# Sequence Determinants of a Modelled Nanobody Interface on FlgB

An arginine with a glutamate on either side is the most distinctive feature of the site examined here, because it puts both signs of charge within reach of a single binder loop. The site belongs to FlgB, a flagellar basal body rod protein, here from unclassified *Solimonas*. The binder is a nanobody (VHH). Every structure and every outcome described below is computed, not measured, and whether any of these designs binds in reality is unknown.

Target sequence: MSDPLSSVTFDLALASLDLSMARHRLIAANIANHATAGYEPQRLDFESHLAAINASAQAGAPQADVREQLRALVEGLPVEAQGGQTVQLDDEINQLLTNTLHYNAVLTGLGKLGALNKIAIDGAP

Starting nanobody sequence: QVQLQESGGGLVQAGGSLRLSCAASGSISDIYLATWYRQAPGKQREWVATMNRNGRISYASSVEGRFTLSRDNAKNTVYLQMNSLKPEDTAVYYCNLLTRSGDYWGQGTQVTVSS

Computed backbone of the complex, before any changes:
Amino acid sequence: MSDPLSSVTFDLALASLDLSMARHRLIAANIANHATAGYEPQRLDFESHLAAINASAQAGAPQADVREQLRALVEGLPVEAQGGQTVQLDDEINQLLTNTLHYNAVLTGLGKLGALNKIAIDGAP
Amino acid sequence: QVQLQESGGGLVQAGGSLRLSCAASGSISDIYLATWYRQAPGKQREWVATMNRNGRISYASSVEGRFTLSRDNAKNTVYLQMNSLKPEDTAVYYCNLLTRSGDYWGQGTQVTVSS
Repeated sequence: MSDPLSSVTFDLALASLDLSMARHRLIAANIANHATAGYEPQRLDFESHLAAINASAQAGAPQADVREQLRALVEGLPVEAQGGQTVQLDDEINQLLTNTLHYNAVLTGLGKLGALNKIAIDGAP
Repeated sequence: QVQLQESGGGLVQAGGSLRLSCAASGSISDIYLATWYRQAPGKQREWVATMNRNGRISYASSVEGRFTLSRDNAKNTVYLQMNSLKPEDTAVYYCNLLTRSGDYWGQGTQVTVSS
């Protein structure tokens, strides 16, 4: 482990990808059930908790503590039910697009971090 | 309107024990995450312990072995048993409950550990 902050950054990015994929599936289910009577749309809101874990890491929390926080979040973060709400198709499509952009941004950032780590390890300019 | 109330803080000598409680004032269904944080003056909020709905309990390395997180499901109350307290544990302790009905924070309870 040559760079503990970099390792935590990968863990945060991987957790964000997992959670974004789960949210994508929920949004797709909301869209698919748009006309289904009695269907209550579901939401997954994890960014505030990820931001808190990232802030802890930036404040110097031990890497093991950050990983335990991430594991607890990924394993236990619930799908939030939108009680009494009907599916608003335009809203769901916008949320799907936003979630896809977030997923792609994280994936791109993870690729850039991987490239930077390879340069540091190899010593190449 | 649901509000969380932390209790059990106070002044204690090093090596002593305190039990913090986090109780909701209203009906709360399904606690998904129960987390204790602490914040010393001039420092950022620090994670202490988390229990998720699957029963996983995790502790910050600075408190593991000394602190025990538990809950009373009948009362929707979360407890933090703090043993072998050190002056470094001095902080305001905050309870956070993420539940089906929302994300709730208490106002905090002061814990002061004298040397």

Numbering runs sequentially along each chain as shown, so nanobody positions do not follow an antibody scheme.

The target arginine is Arg71. It shares a helix with Glu68, Ala72 and Leu73, and a loop containing Glu75, Gly76 and Pro78 follows. A second loop, around Leu44 and Asp45, leads to Phe46 and His49. In the starting model, binder Arg56 in CDR2 forms salt bridges with Glu68 and Glu75, although it also lies close to the like-charged Arg71. Nearby, Asn52 hydrogen-bonds to the backbone of Ala72, and Ser58 to Glu68. CDR1 contributes Tyr32 against Pro78 and Leu33 against Leu73, while Leu98 in CDR3 rests on His49. Framework residues Trp47 and Ser61 contact the helix around Asp65. In each round, substitutions are made on the parent sequence, meaning the best design so far.

## 1. R56I/S58K/R100V

Round 1 combines R56I and S58K in CDR2 with R100V in CDR3, and the triple variant underperforms the parent sequence by a wide margin in silico. In the parent, Arg56 bridges Glu68 and Glu75, Ser58 hydrogen-bonds to Glu68, and Arg100 makes only slight contact with Ala81. The variant has no reliable predicted pose. Isoleucine cannot replace the charge of Arg56, which probably matters, but the three effects cannot be separated here.

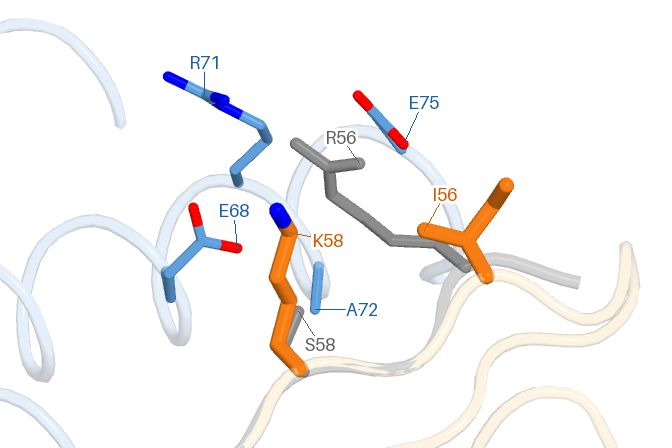
Close-up of R56I and S58K, the variant laid onto the earlier design's pose: old side chains gray, new ones orange, and target residues Glu68, Arg71, Ala72 and Glu75 blue. In every panel, a dashed line is a polar contact in that particular model; some don't hold up in repeat predictions, and the text doesn't count them.

## 2. R53F

The single substitution R53F, in CDR2, is inferior to the parent sequence by the score. Arg53 lies at the edge of the interface, only loosely touching target Gly76 and Pro78. With phenylalanine the model gives no dependable placement, so no new contact can be read. The small contact lost does not by itself explain the result.

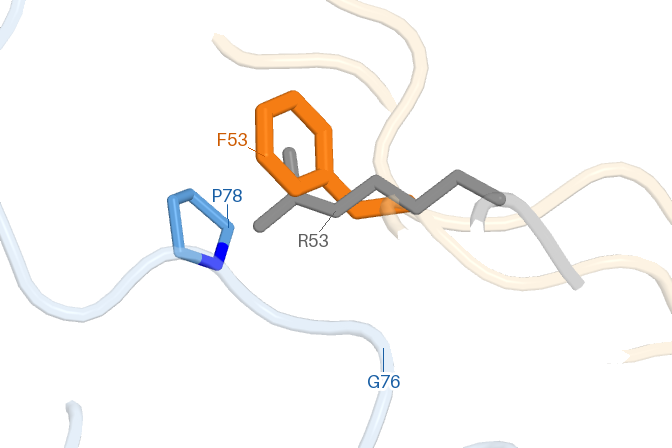
Close-up of R53F beside target residues Gly76 and Pro78.

## 3. I31V

Predicted affinity increases with I31V in CDR1, and valine is carried into the parent sequence. Neither isoleucine nor valine makes a steady contact with the target. The visible change is next door, where Tyr32 now also packs on target Leu44. The smaller side chain may help Tyr32 settle there, but the contacts show only that the two changes coincide.

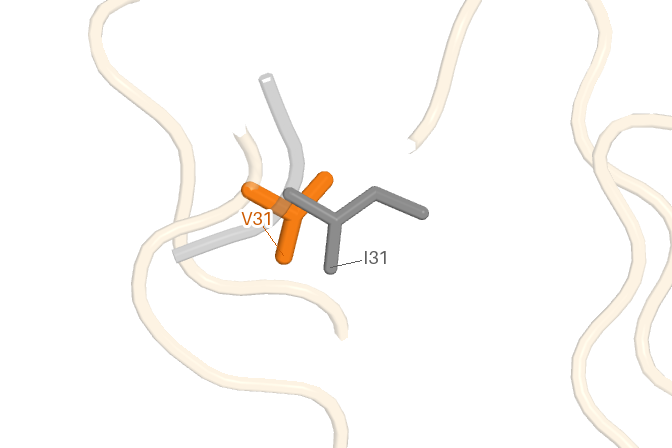
Close-up of I31V, the old binder laid onto the new pose, with no target residue close enough to be drawn.

## 4. T50L/R53L/R56Y

Three CDR2 substitutions, T50L, R53L and R56Y, enter together, and the variant is far inferior by the score. Before the change, Thr50 sits loosely by Ala72, Arg53 packs on Gly76, and Arg56 bridges Glu68 and Glu75 while packing on Arg71 and Ala72. Afterwards the predicted pose is too uncertain to interpret. Tyrosine is aromatic but uncharged, so the loss of the salt bridges is a plausible contributor, not an isolated cause.

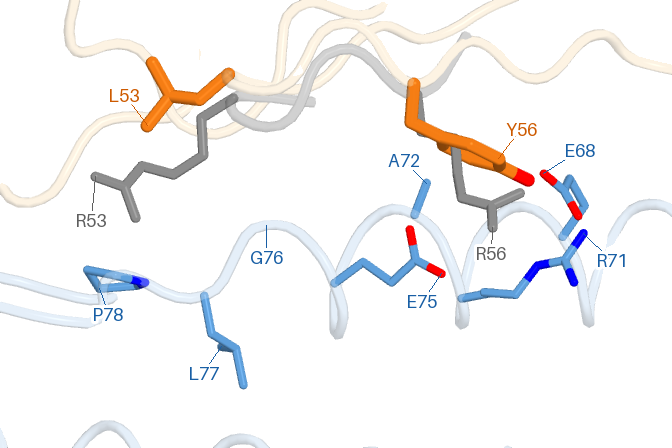
Close-up of R56Y and R53L, the variant laid onto the earlier design's pose, with target residues including Glu68, Arg71, Glu75, Gly76 and Pro78.

## 5. N52F

N52F, a single substitution in CDR2, strongly decreases predicted affinity. The parent's Asn52 side chain hydrogen-bonds to the backbone of target Ala72 and packs on Gly76. The phenylalanine variant yields no trustworthy pose. Its side chain is larger and cannot form hydrogen bonds, which likely makes it a poor substitute at this polar contact.

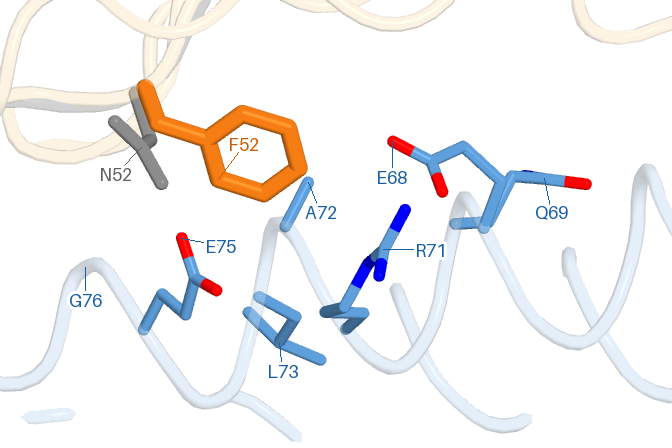
Close-up of N52F, the variant laid onto the earlier design's pose, with target residues including Ala72, Leu73, Glu75 and Gly76.

## 6. N96Y

In CDR3, N96Y leaves the design far behind the parent sequence in silico. Asn96 hydrogen-bonds to target His49 in the parent, whereas the variant's position on the target is not predicted with confidence. Tyrosine can also form hydrogen bonds, so lost polarity is not a sufficient explanation; its greater bulk may be the difficulty.

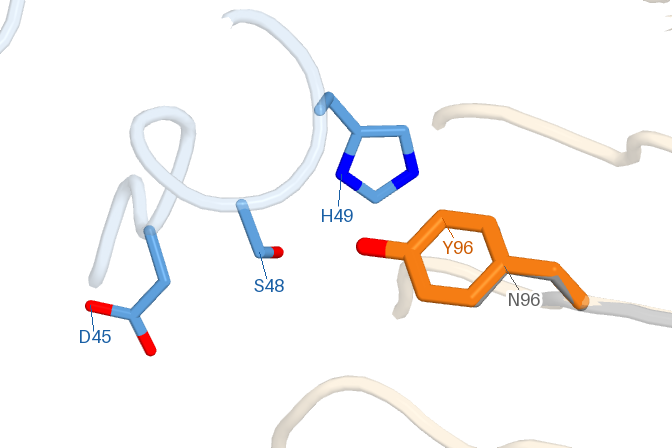
Close-up of N96Y, the variant laid onto the earlier design's pose, with target residues Asp45, Ser48 and His49.

## 7. R56I

Round 7 makes R56I alone, and the variant is much inferior by the score. The parent's arginine forms salt bridges with target Glu68 and Glu75 and packs on Arg71, Ala72 and Glu75. None of this can be confirmed for isoleucine, whose model lacks a convincing pose. With no other substitution present, the drop belongs to position 56, and the lost positive charge is the likeliest reason.

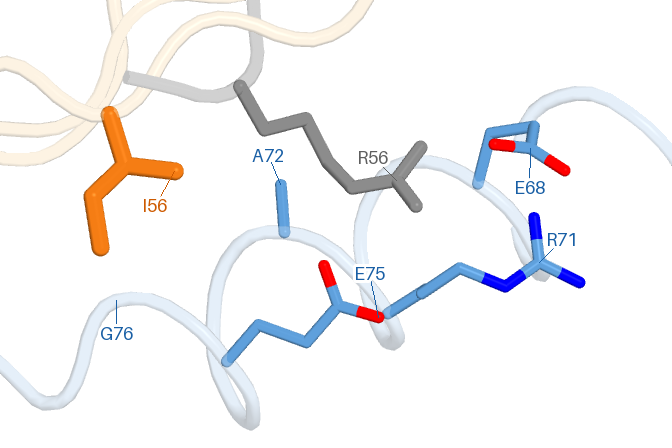
Close-up of R56I, with target residues Glu68, Arg71, Ala72, Glu75 and Gly76.

## 8. R53W/T99Q/R100L

With R53W in CDR2 and T99Q and R100L in CDR3, the variant underperforms the parent sequence in silico. This time the new contacts are readable. Trp53 only grazes target Gly76, on which Arg53 packs, and Gln99 loses a slight contact with Arg43. Leu100 packs on Arg43 but gives up a salt bridge with Glu40 and a backbone-to-backbone hydrogen bond with Arg43. Arg56 also no longer packs on Ala72. The losses outnumber the gain, though no single substitution can be blamed.

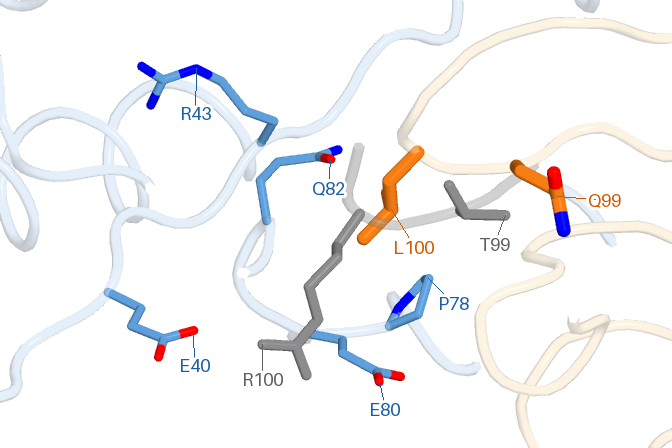
Close-up of R100L and T99Q, with target residues including Glu40, Arg43 and Gln82.

## 9. Y32W/N52A/G102N

Y32W in CDR1, N52A in CDR2 and G102N in CDR3 together lower predicted affinity severely. In the parent, Tyr32 hydrogen-bonds to target Gln42 and to the backbone of Arg43 while packing on Leu44 and Pro78. Asn52 holds the backbone of Ala72, and Gly102 lies loosely near Asp45. No firm pose emerges for the variant. Alanine cannot supply Asn52's side-chain hydrogen bond, a probable cost, but the shares of the three remain unknown.

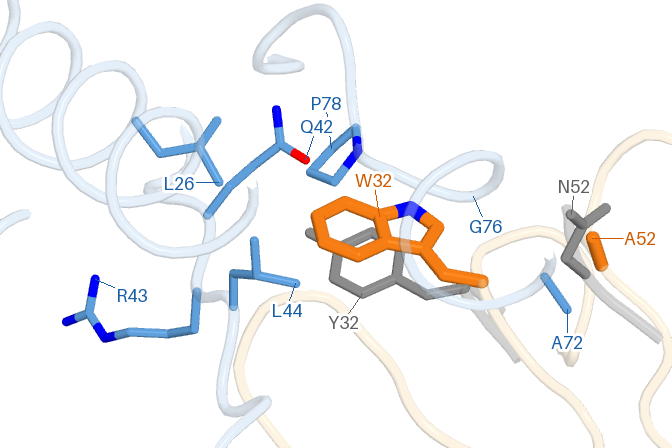
Close-up of Y32W and N52A, the variant laid onto the earlier design's pose, with target residues including Gln42, Arg43, Leu44, Ala72 and Pro78.

## 10. L33I/R56Q/R100E

The combination of L33I, R56Q and R100E, one substitution in each CDR, is inferior to the parent sequence by the score. Ile33 still packs on target Leu73, as Leu33 does. Gln56, however, keeps only faint contact with Arg71 and Glu75 and has no salt bridge, while Glu100 faces the like charge of Glu40 where Arg100 pairs with it. Ser58 also stops packing on Glu68. Weakened charge pairing at positions 56 and 100 is a reasonable joint explanation.

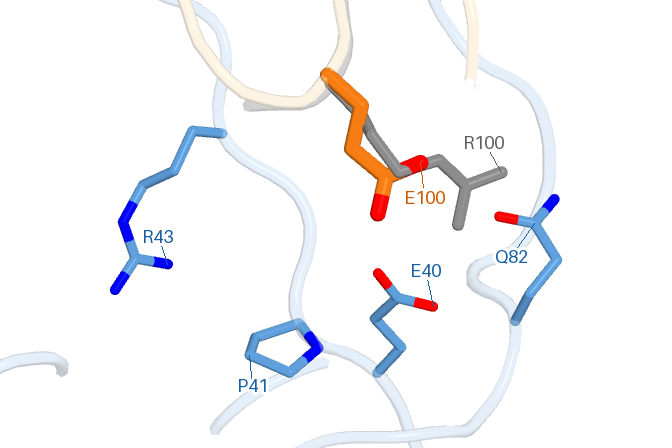
Close-up of R100E, with target residues Glu40, Pro41, Arg43 and Gln82.

## 11. L98W

L98W, in CDR3, outperforms the parent sequence in silico, and tryptophan is retained. Leu98 packs on target His49 alone; Trp98 reaches Leu44, Asp45, Phe46, His49 and Leu73. Binder Asp103 also gains a hydrogen bond to His49. Some contacts disappear, namely Tyr32 on Leu44, Trp47 on Glu68 and Arg56 on Ala72. The large aromatic surface probably more than compensates for them.

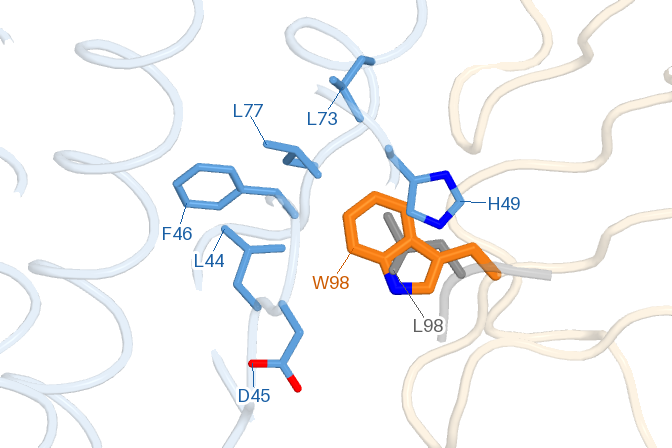
Close-up of L98W, with target residues including Leu44, Asp45, Phe46, His49 and Leu73.

## 12. W98V

Round 12 returns to the same position with W98V, and predicted affinity decreases greatly. Trp98 packs on five target residues, from Leu44 to Leu73. The valine variant has no well-defined pose, so its own contacts are unknown. Valine is hydrophobic too, which suggests that size, and not only greasiness, counts here.

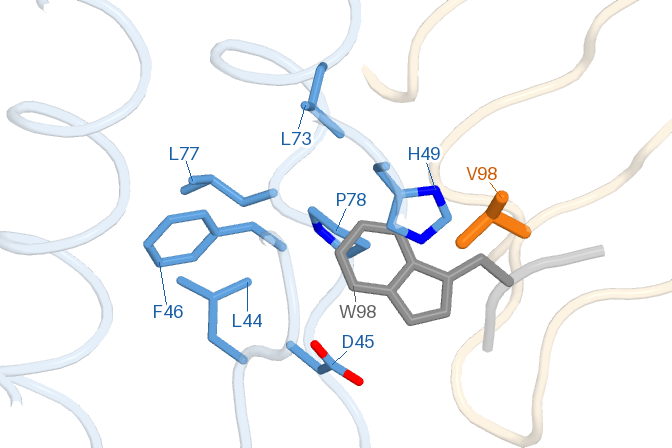
Close-up of W98V, with target residues including Leu44, Asp45, Phe46, His49 and Leu73.

## 13. R53I/Y59R/N96L

R53I and Y59R in CDR2, joined by N96L in CDR3, give a variant that is inferior by the score. Ile53 keeps its packing on target Gly76 but loses Pro78; Arg59 drops a slight contact with Asp65; Leu96 stays as loosely placed by His49 as Asn96 is in this parent. The larger losses lie elsewhere: Asn52 gives up both its hydrogen bond to the backbone of Ala72 and its packing on Gly76, and Arg56 its salt bridge with Glu68. Thr50 gains packing on Ala72. Which substitution disturbs CDR2 is not resolved.

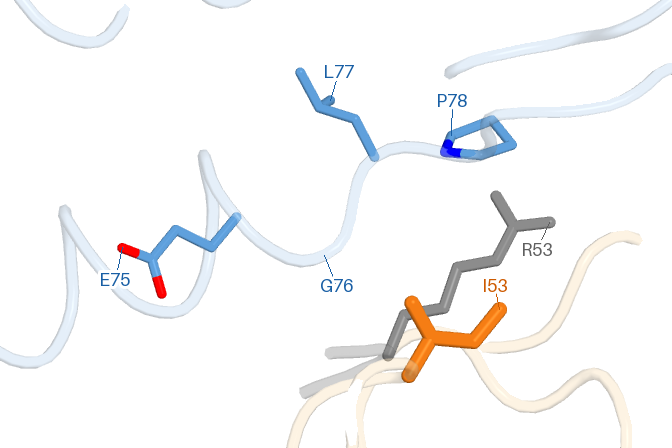
Close-up of R53I, with target residues Glu75, Gly76, Leu77 and Pro78.

## 14. Y32L

Y32L, a single CDR1 substitution, falls far short of the parent sequence in silico. Tyr32 packs on target Pro78 in this parent, and the leucine variant cannot be placed with confidence. Leucine is hydrophobic but not aromatic and has no hydroxyl group, so it probably cannot do all that tyrosine does at this position.

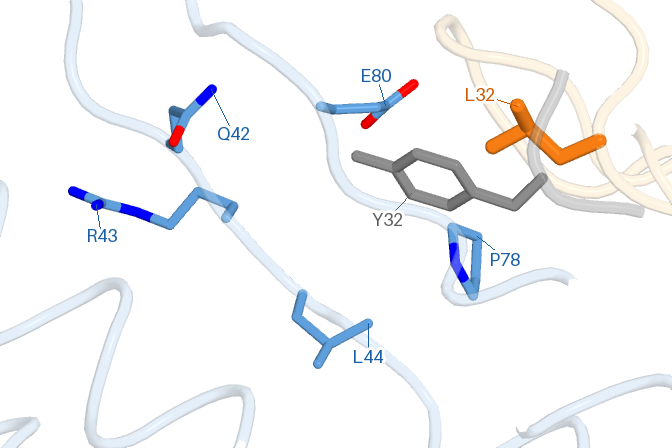
Close-up of Y32L, with target residues including Gln42, Arg43, Leu44 and Pro78.

## 15. S29A/T50S/D103T

S29A in CDR1, T50S in CDR2 and D103T in CDR3 are made together; the variant is superior by the score, and all three enter the parent sequence. Position 29 touches nothing steadily before or after, and Ser50 loses a faint contact with Ala72. Thr103 keeps the hydrogen bond to target His49 and adds packing on it, consistent with a side chain that is both polar and partly hydrophobic. Tyr32 regains Leu44 and a hydrogen bond to the backbone of Arg43, while Leu33 shifts from Leu73 to Ala72. The gain belongs to the set.

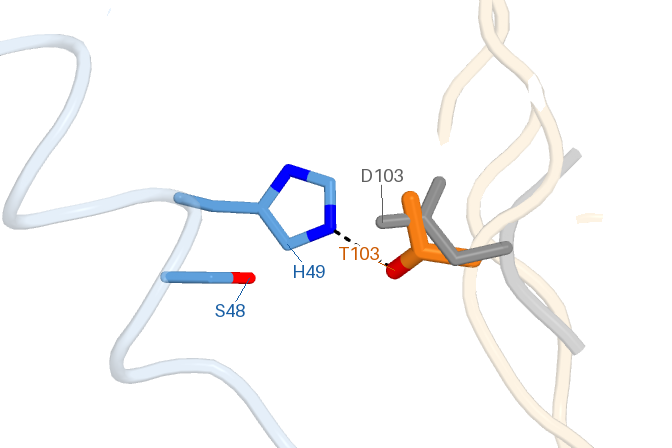
Close-up of D103T, with target residues Ser48 and His49.

## 16. D30A/S58Y/R100S

One substitution per CDR, D30A, S58Y and R100S, increases predicted affinity, and the three are carried forward together. Ala30 makes only marginal contact, now with target Gln42 instead of Gln82. Tyr58 exchanges Ser58's contacts with Glu68 for packing on Arg71, Ala72 and Glu75 and a hydrogen bond to Glu75. Ser100 loses the salt bridge with Glu40 but keeps the backbone pairing with Arg43 and the packing on Gln42. Asn52 switches its hydrogen bond from the backbone of Ala72 to that of Glu75, and Asn54 loses its own bond there. Tyr58's broader contact may outweigh these losses, though the variant does not isolate it.

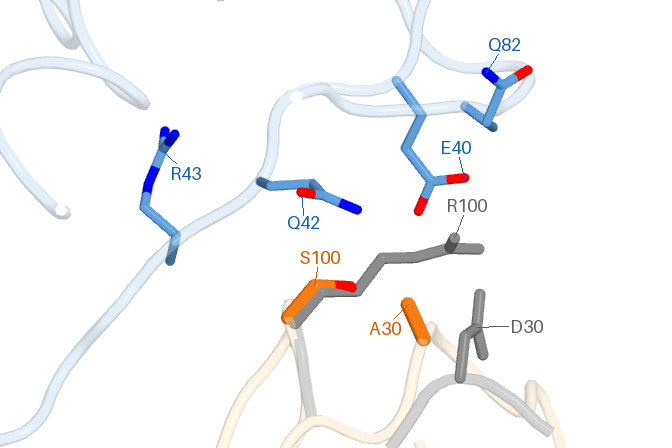
Close-up of R100S and D30A, with target residues Glu40, Gln42, Arg43 and Gln82.

## 17. W98L

W98L puts leucine back at position 98 in the improved background, and the variant is inferior to the parent sequence by the score. Trp98 packs on Leu44, Asp45, Phe46, His49 and Leu73 and hydrogen-bonds to the backbone of Asp45; Leu98 packs on His49 only. Thr103 also loses its hydrogen bond to His49. Leu33 regains Leu73, Asn52 packs on Gly76 again, and Asn54 recovers the backbone of Glu75 as Asn52 releases it. These gains do not offset the loss, probably because leucine offers less surface and no side-chain hydrogen bond.

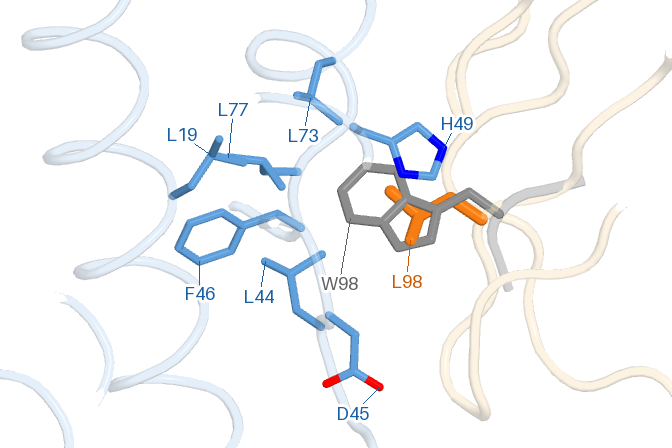
Close-up of W98L, with target residues including Leu44, Asp45, Phe46, His49 and Leu73.

## The final design

The overall best is the parent sequence established in round 16. It carries S29A, D30A, I31V, T50S, S58Y, L98W, R100S and D103T, and it far outperforms the starting design in silico, with a confidently predicted interface.

Final nanobody sequence: QVQLQESGGGLVQAGGSLRLSCAASGSIAAVYLATWYRQAPGKQREWVASMNRNGRIYYASSVEGRFTLSRDNAKNTVYLQMNSLKPEDTAVYYCNLWTSSGTYWGQGTQVTVSS

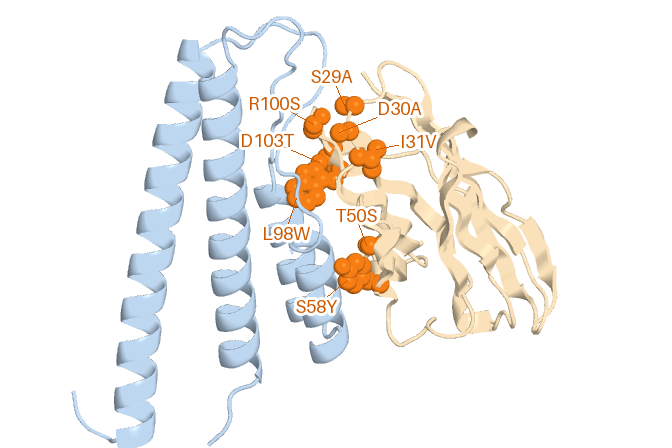
The whole final complex, target pale blue and binder pale orange, with the side chains that differ from the start as orange spheres.

## What this target wants from a binder

The predictions favor a large aromatic residue at position 98, facing Leu44, Phe46, His49 and Leu73. Tryptophan surpasses leucine in two backgrounds, and valine fares much worse. They also favor tyrosine at position 32, beside Arg43, Leu44 and Pro78: leucine alone is far inferior, while tryptophan is tested only in company.

In CDR2, position 56 calls for a positive charge near Glu75. Isoleucine alone is strongly disfavored, and tyrosine and glutamine appear only in losing combinations. Position 52 suits a compact side chain able to hydrogen-bond to the target backbone; phenylalanine is a poor fit, and alanine is untested alone. Tyrosine at position 58 looks promising against Arg71, Ala72 and Glu75, but its benefit is not separated from that of its companions. Arginine at position 53 is best left alone, since every replacement tried accompanies a decline, though only phenylalanine is tested singly.

In CDR3, asparagine at position 96 is preferable to tyrosine, and threonine at position 103 suits His49, with its individual effect unproven. Position 100 tolerates serine within a successful set, so the salt bridge with Glu40 seems dispensable there. Valine at position 31 helps without touching the target, a reminder that contacts do not explain everything. Overall, the predictions advise against trading the charge at 56 or the polar side chain at 52 for hydrophobic bulk, and against shrinking the aromatic residues at 32 and 98.